Student: The target is the endoribonuclease YbeY from Gammaproteobacteria: MNNIEIQAVFESAGQPDQQQIQLWVDTALDDYGQDTEIVVRIVDEQESAELNEQYRHKSGPTNILSFPVDVPEGIELDLLGDLVICAPVVEKEALEQDKLLAHHWAHIIVHGVLHLLGYDHIDDDEAELMENKEIAILNKLHINNPYTEVNDK

The starting nanobody, numbered sequentially along its chain, is: QLQLVESGGGLVQPGGSLRLSCEASGFTFSLSYMGWYRQAPGKQRELVAFINYGGGTKYADSVKGRFTISRDNAKNTVYLQMNSLRPEDTAIYYCAKYEYIPVRGGLGPEPYWGKGTPVTVSS

Structure prediction before any mutation:
């Protein structure tokens, strides 16, 4: 069973609880083959913006930043990395995109876990592979493909 | 200029203790992800301990319960307290700062290494 440390330094209604985050992370890690630990830190726009500027060199907050720890082959390391999620941005995106808030949280966390696993999308082929993995994981969670428009009409 | 300067290594008997220090400069230490790695002769470098910018810590199973990583943001310093040392802990210990490079949708880790401080655990 994966160990998830939640650091909710910002709190709002509609944030996922421990059980929901555990389910989403465990589902995303189903094929990883070993138990690990992930830190999920939920932050406000100011902290997200500081990190986004520091590490991405972009102004303003972003929905998620993933900070993987280098995991050598055959190592006994039990920490995969940090996910730093800006709850206000996630909530705003869900509203703007007409998505259920819980489903958008699930997608963001699954996306972040795949980045911690090293599913980088440097080019279009790698981006499609990561998106297909996300879709498969979300389908196990009974969440529709986030990359198609669901309100056609 | 980014610099990581390790100190505190040396020769110690089994069961002994050492405290390693790493003084950092050239970056915003309070937002940094830091770690300690070690490399024994003929072995690959391995992560020993990790500390995130919020103070959360993680350890390799081989050192859990014996080693403690900590940070002092006022002194730009990360520490590794090593207790109950064993001969298999003999290695060069490296302070690491995680530089993260933007990739599509995420960040890729790229550790920057200090010069290392040798630790020998021997009778």

Tutor: All structures and binding outcomes here are predictions from computer-modelled interfaces, not measurements.

Student: Are the binder substitutions Leu31Arg and Pro102Tyr, taken together, bad news for binding?

Tutor: Yes, predicted binding suffers. In CDR1, Leu31 rests against the target's helical Leu51 and Gln54, and its backbone hydrogen-bonds to target Tyr55. Pro102, in CDR3, only grazes the target. The variant has no reliable pose, and neither substitution can be blamed alone. The starting design remains the template, meaning the best design so far.

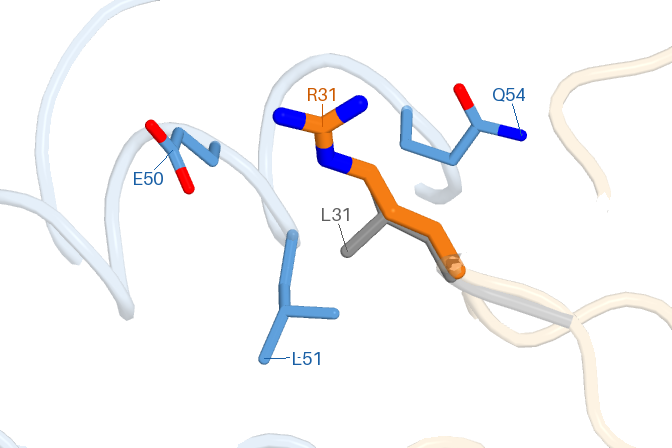
Leu31Arg overlaid on the earlier pose near target Glu50, Leu51 and Gln54, with the old side chain gray, the new one orange and target residues blue. These views use one predicted model apiece and draw its polar contacts as dashes; only those that persist from model to model count as bonds in the text.

Student: Can a variant with Ser32Asn and Gly106Arg out-bind the template?

Tutor: No, it is predicted to fall short. Ser32 in CDR1 brushes target Tyr55, and Gly106 in CDR3 brushes target Arg56 and His115. Larger side chains may not fit there, but without a dependable pose that is a guess.

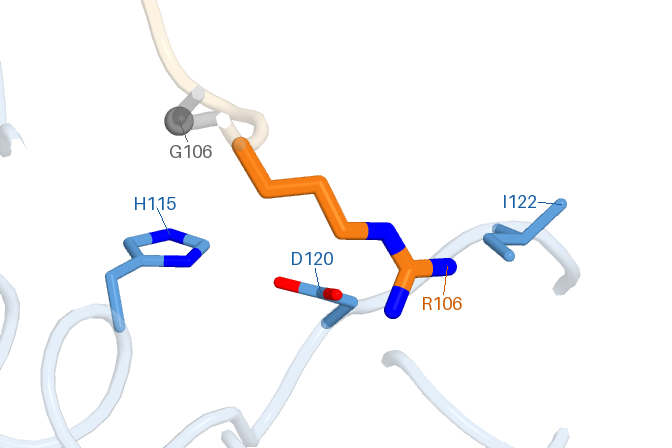
Gly106Arg overlaid on the earlier pose, with target His115, Asp120 and Ile122.

Student: Evaluate Phe50Ser: better binder, worse binder, or equivalent?

Tutor: Worse binder, by prediction. The CDR2 ring of Phe50 lies against target Leu79. The variant cannot be placed with confidence, but a small, polar serine would probably leave that hydrophobic side chain poorly covered.

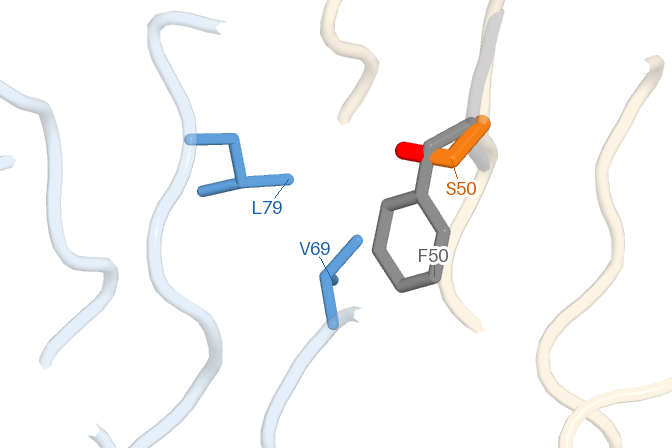
Phe50Ser overlaid on the earlier pose, with target Val69 and Leu79.

Student: How would binding shift if the binder took on Lys58Asn?

Tutor: It is predicted to strengthen. Lys58 in CDR2 forms a salt bridge with target Glu37 and touches target Leu79. Asn58 hydrogen-bonds to the same glutamate and keeps the leucine contact, while binder Asn52 gains packing against target Asp82. A short amide may cost less to hold in place than a flexible lysine. This variant becomes the template.

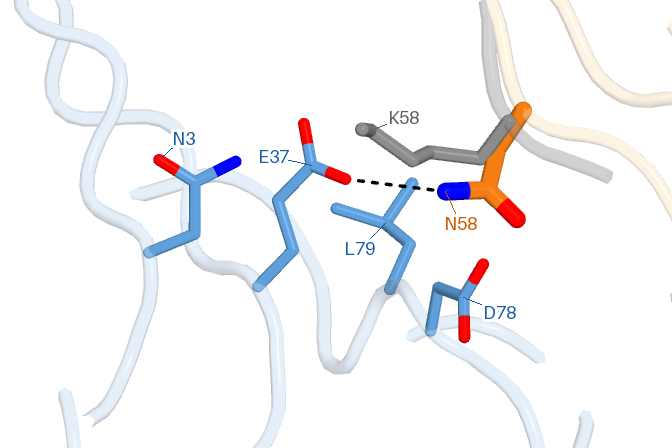
Lys58Asn with target Asn3, Glu37, Asp78 and Leu79.

Student: Is Pro102Leu an improvement or a regression over the template?

Tutor: A predicted regression. In this template Pro102 sits against target Arg56, which leucine hardly reaches, and binder Leu31 also loses contact with target Leu51. Proline's rigid ring may help hold CDR3 in shape.

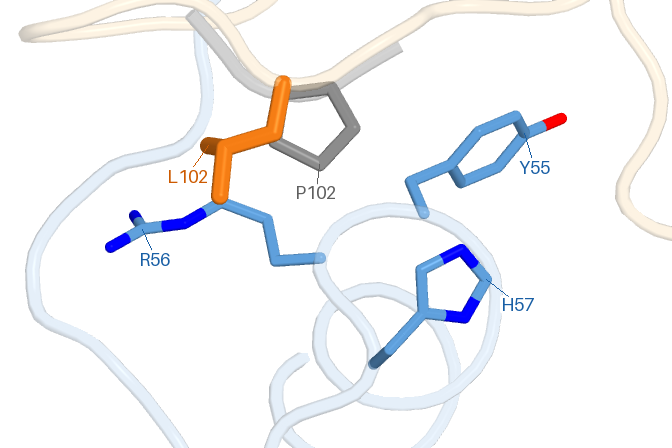
Pro102Leu with target Tyr55, Arg56 and His57.

Student: Frankly, is Leu31Lys bad news for binding?

Tutor: Yes, predicted binding suffers badly, and no trustworthy pose emerges. This step isolates position 31, suggesting that leucine's compact hydrophobic side chain suits target Leu51 and Gln54 much better than a long, charged one.

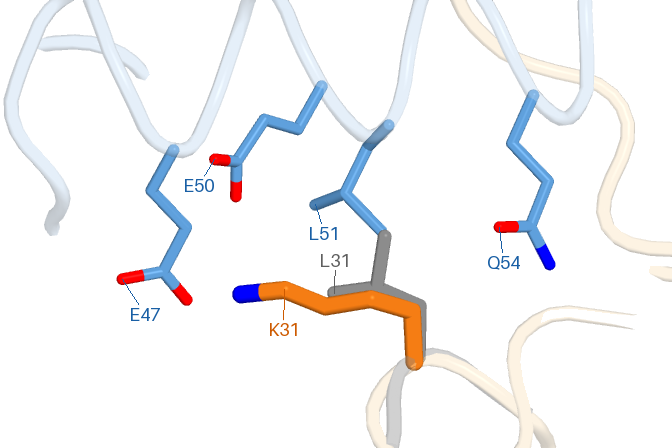
Leu31Lys overlaid on the earlier pose, with target Glu47, Glu50, Leu51 and Gln54.

Student: Can the Tyr100Phe variant out-bind the template?

Tutor: No, it falls far short in the prediction. Tyr100 in CDR3 nestles against target Tyr55, Phe67 and Pro68 and hydrogen-bonds to the backbone of that proline. Phenylalanine lacks only the hydroxyl, so that bond probably matters greatly, although the variant's pose is too uncertain to confirm it.

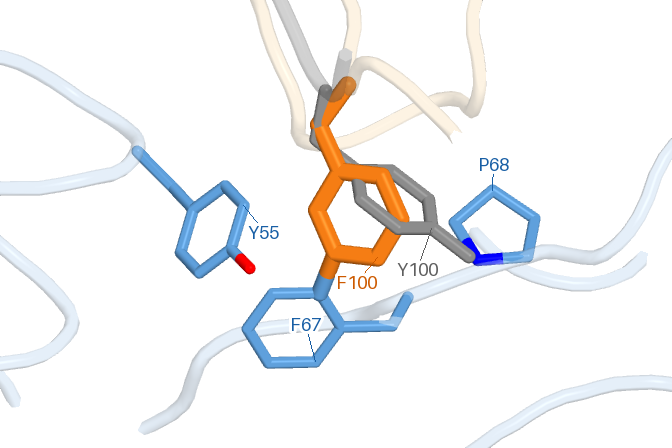
Tyr100Phe with target Tyr55, Phe67 and Pro68.

Student: Evaluate Tyr33Val with Pro109Gly: better, worse, or equivalent?

Tutor: A far worse binder, as modelled. Tyr33 in CDR1 contacts target Phe67 and hydrogen-bonds to target Asp82, while Pro109 in CDR3 meets target Pro68 and Asp70. Valine removes an aromatic ring and glycine loosens the backbone. Either could be responsible, and there is no reliable pose to consult.

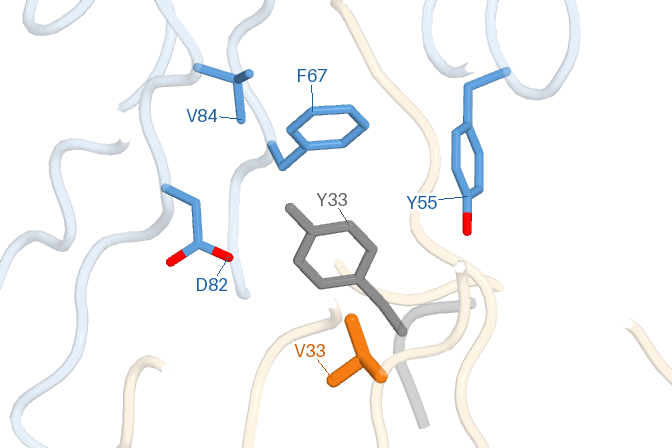
Tyr33Val with target Tyr55, Phe67, Asp82 and Val84.

Student: How would binding shift with Pro111Gln?

Tutor: It is expected to weaken. Pro111 in CDR3 only skims target Asp70, and the variant's placement is uncertain, so the contacts do not explain this. A loss of loop stiffness is one possibility.

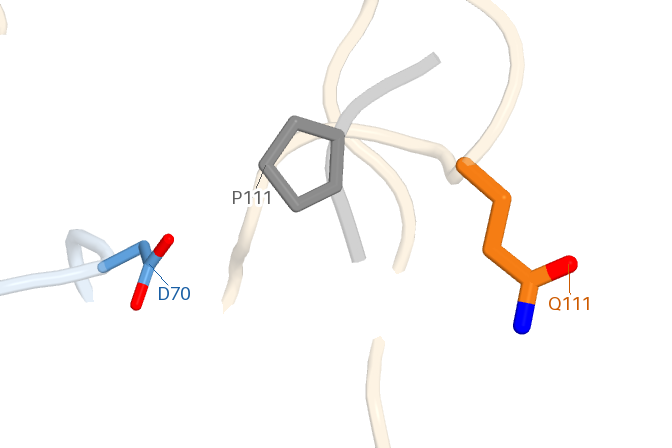
Pro111Gln overlaid on the earlier pose, with target Asp70.

Student: Is Thr28Asn with Ser30Arg an improvement or a regression?

Tutor: A predicted improvement. Both lie in CDR1, where position 28 just brushes target Gln54 before and after. Ser30 has no lasting contact, whereas Arg30 reaches target Glu50 to form a salt bridge. That charge pair is a plausible reason, though this step does not separate the substitutions. Both join the template.

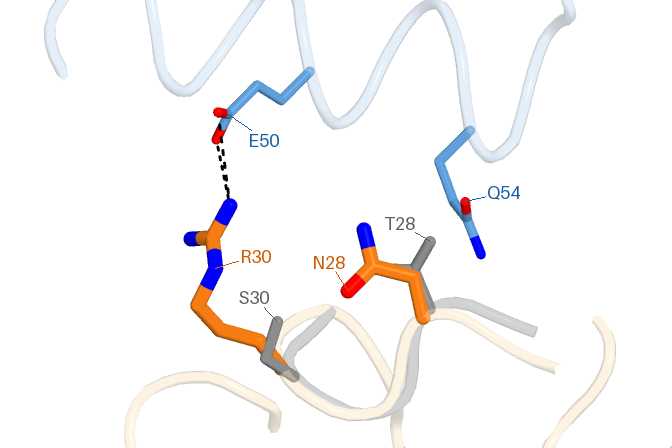
Thr28Asn and Ser30Arg with target Glu50 and Gln54.

Student: Is Phe50Asp with Tyr53Phe bad news for binding?

Tutor: Yes, computed binding drops sharply, with no dependable pose. In the template, Phe50 covers target Val69 and Leu79, unfavorable company for a charged aspartate. Tyr53, also in CDR2, lies against target Arg41, Glu47 and Leu51 and hydrogen-bonds to the first two, which a phenylalanine side chain cannot do. Both losses may contribute.

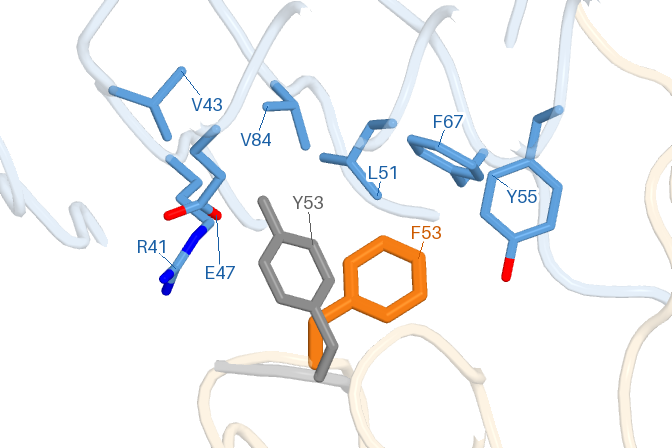
Tyr53Phe with target residues including Arg41, Glu47 and Leu51.

Student: Can a variant with Tyr59Trp and Arg104Lys out-bind the template?

Tutor: No, it is predicted to fall far short. In this template, Arg104 in CDR3 hydrogen-bonds to the backbone of target Ile122 and Asp123 and forms a salt bridge with target Asp124. Lys104 merely grazes target Asp120, perhaps because its single amine cannot replace arginine's spread of donors. Position 59 in CDR2 stays marginal, but tryptophan's share cannot be excluded.

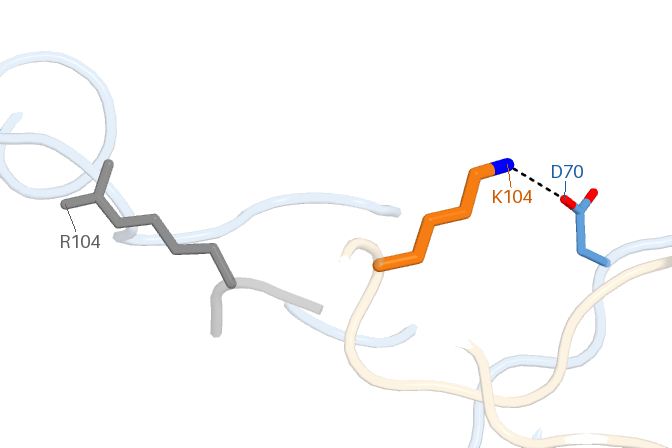
Arg104Lys with target Asp70, the old binder overlaid on the new pose.

Student: Evaluate Arg30Gly with Leu31Phe: better, worse, or equivalent?

Tutor: Far worse, by prediction. Glycine gives up the salt bridge to target Glu50, and phenylalanine may be too bulky where Leu31 fits against target Glu50, Leu51 and Gln54. With no convincing pose, both explanations remain inferences.

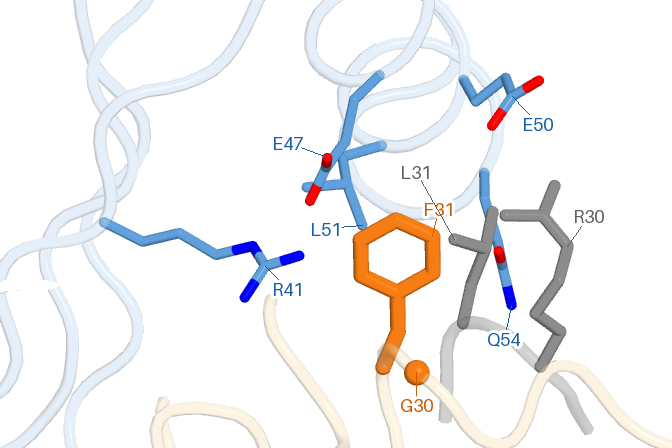
Arg30Gly and Leu31Phe with target Arg41, Glu47, Glu50, Leu51 and Gln54.

Student: How would binding shift if the binder took on Asn58Lys and Tyr100Phe?

Tutor: It is predicted to weaken greatly. Lys58 forms salt bridges with target Glu37 and Asp78 but lacks asparagine's contact with target Leu79. Phe100 loses both the packing and the hydrogen bond to target Pro68, and binder Arg104 loses its bridge to target Asp124. This agrees with the single substitutions, which favor Asn58 and Tyr100.

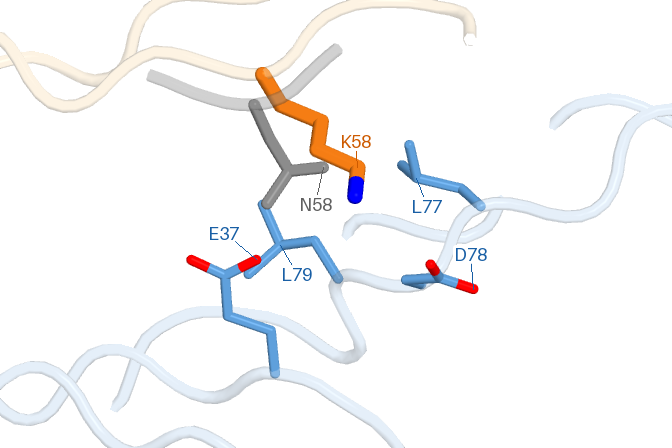
Asn58Lys with target Glu37, Leu77, Asp78 and Leu79.

Student: Is Tyr33Phe with Gly56Thr an improvement or a regression?

Tutor: A large predicted improvement. Phe33 gives up the hydrogen bond to target Asp82, yet still touches that residue and target Phe67, and adds target Tyr55. In CDR2, Gly56 scarcely meets target Glu5 and Gln7, whereas Thr56 hydrogen-bonds to the glutamine. Better aromatic packing, the new bond, or both could explain the gain. Both substitutions enter the template.

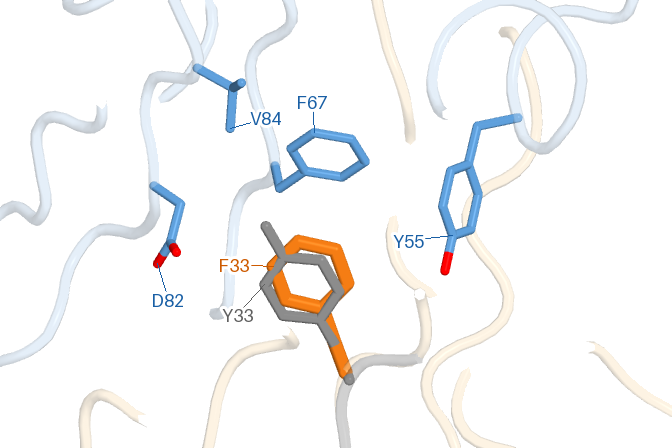
Tyr33Phe with target Tyr55, Phe67, Asp82 and Val84.

Student: Is Leu31Arg with Tyr100Phe bad news for binding?

Tutor: Yes, modelled binding suffers heavily. Arg31 forms salt bridges with target Glu47 and Glu50 but comes close to the like-charged target Arg41. Phe100 keeps its packing without the bond to target Pro68. Binder Thr56 gains contacts with target Glu5, but binder Tyr53 loses packing against target Glu47, and binder Gly106 its backbone bond to target Arg56. The new salt bridges apparently cannot offset the costs.

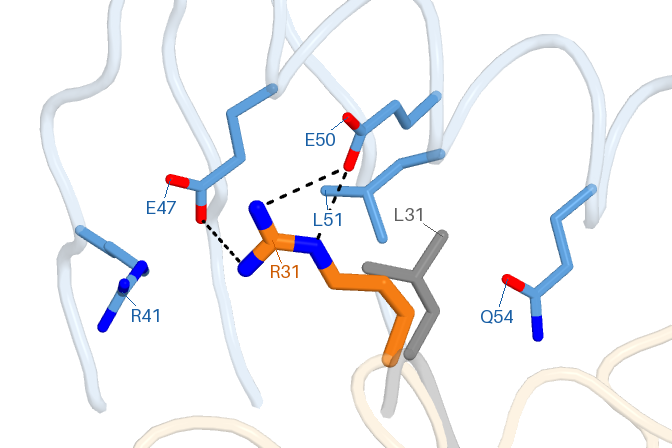
Leu31Arg with target Arg41, Glu47, Glu50, Leu51 and Gln54.

Student: Can a variant with Thr56Val and Tyr100Phe out-bind the template?

Tutor: No, its predicted binding falls short. Val56 trades the hydrogen bond to target Gln7 for packing against target Glu5, Gln7 and Val39, and Phe100 again lacks the bond to target Pro68. Binder Leu31 also loses target Leu51, and binder Gly106 its bond to target Arg56. Since Tyr100Phe is costly alone, valine itself may not be harmful.

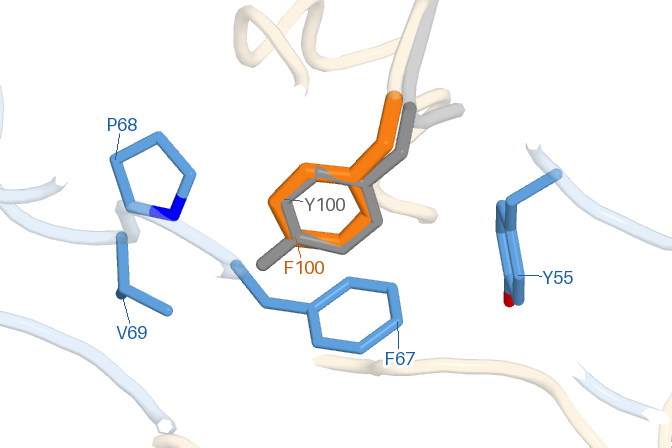
Tyr100Phe with target Tyr55, Phe67, Pro68 and Val69.

Student: Which design ranks highest overall?

Tutor: The template carrying Thr28Asn, Ser30Arg, Tyr33Phe, Gly56Thr and Lys58Asn. It has a confidently modelled interface and is predicted to bind far better than the start: QLQLVESGGGLVQPGGSLRLSCEASGFNFRLSFMGWYRQAPGKQRELVAFINYGGTTNYADSVKGRFTISRDNAKNTVYLQMNSLRPEDTAIYYCAKYEYIPVRGGLGPEPYWGKGTPVTVSS

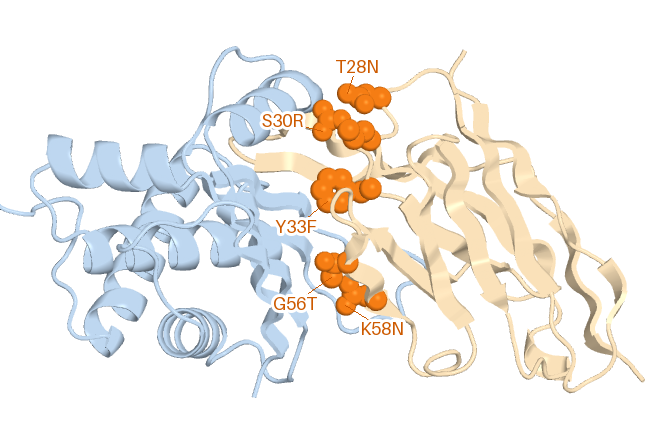
The whole final complex, with the target pale blue, the binder pale orange and side chains that differ from the start as orange spheres.

Student: What does this target want from a binder?

Tutor: The predictions favor aromatic and hydrophobic side chains around target Tyr55 and Phe67, supplied by binder Phe33, Leu107 and Tyr100, whose hydroxyl also reaches the backbone of target Pro68. They favor leucine at binder position 31, against target Leu51, and phenylalanine at 50, over target Val69 and Leu79.

Around these, the preferred design places polar partners: binder Asn58 for target Glu37, binder Tyr53 for target Arg41 and Glu47, binder Arg30 for target Glu50, and binder Thr56 for target Gln7. The evidence for binder positions 30, 33, 53 and 56 comes only from paired substitutions.

In the binder, the predictions argue against lysine at 31, serine at 50, removing the Tyr100 hydroxyl, and the tested replacements of Pro102 and Pro111. Keeping Arg104 looks prudent too, although its contacts vary between models. An extra salt bridge is not enough to raise predicted binding when packing and hydrogen bonds are lost along the way.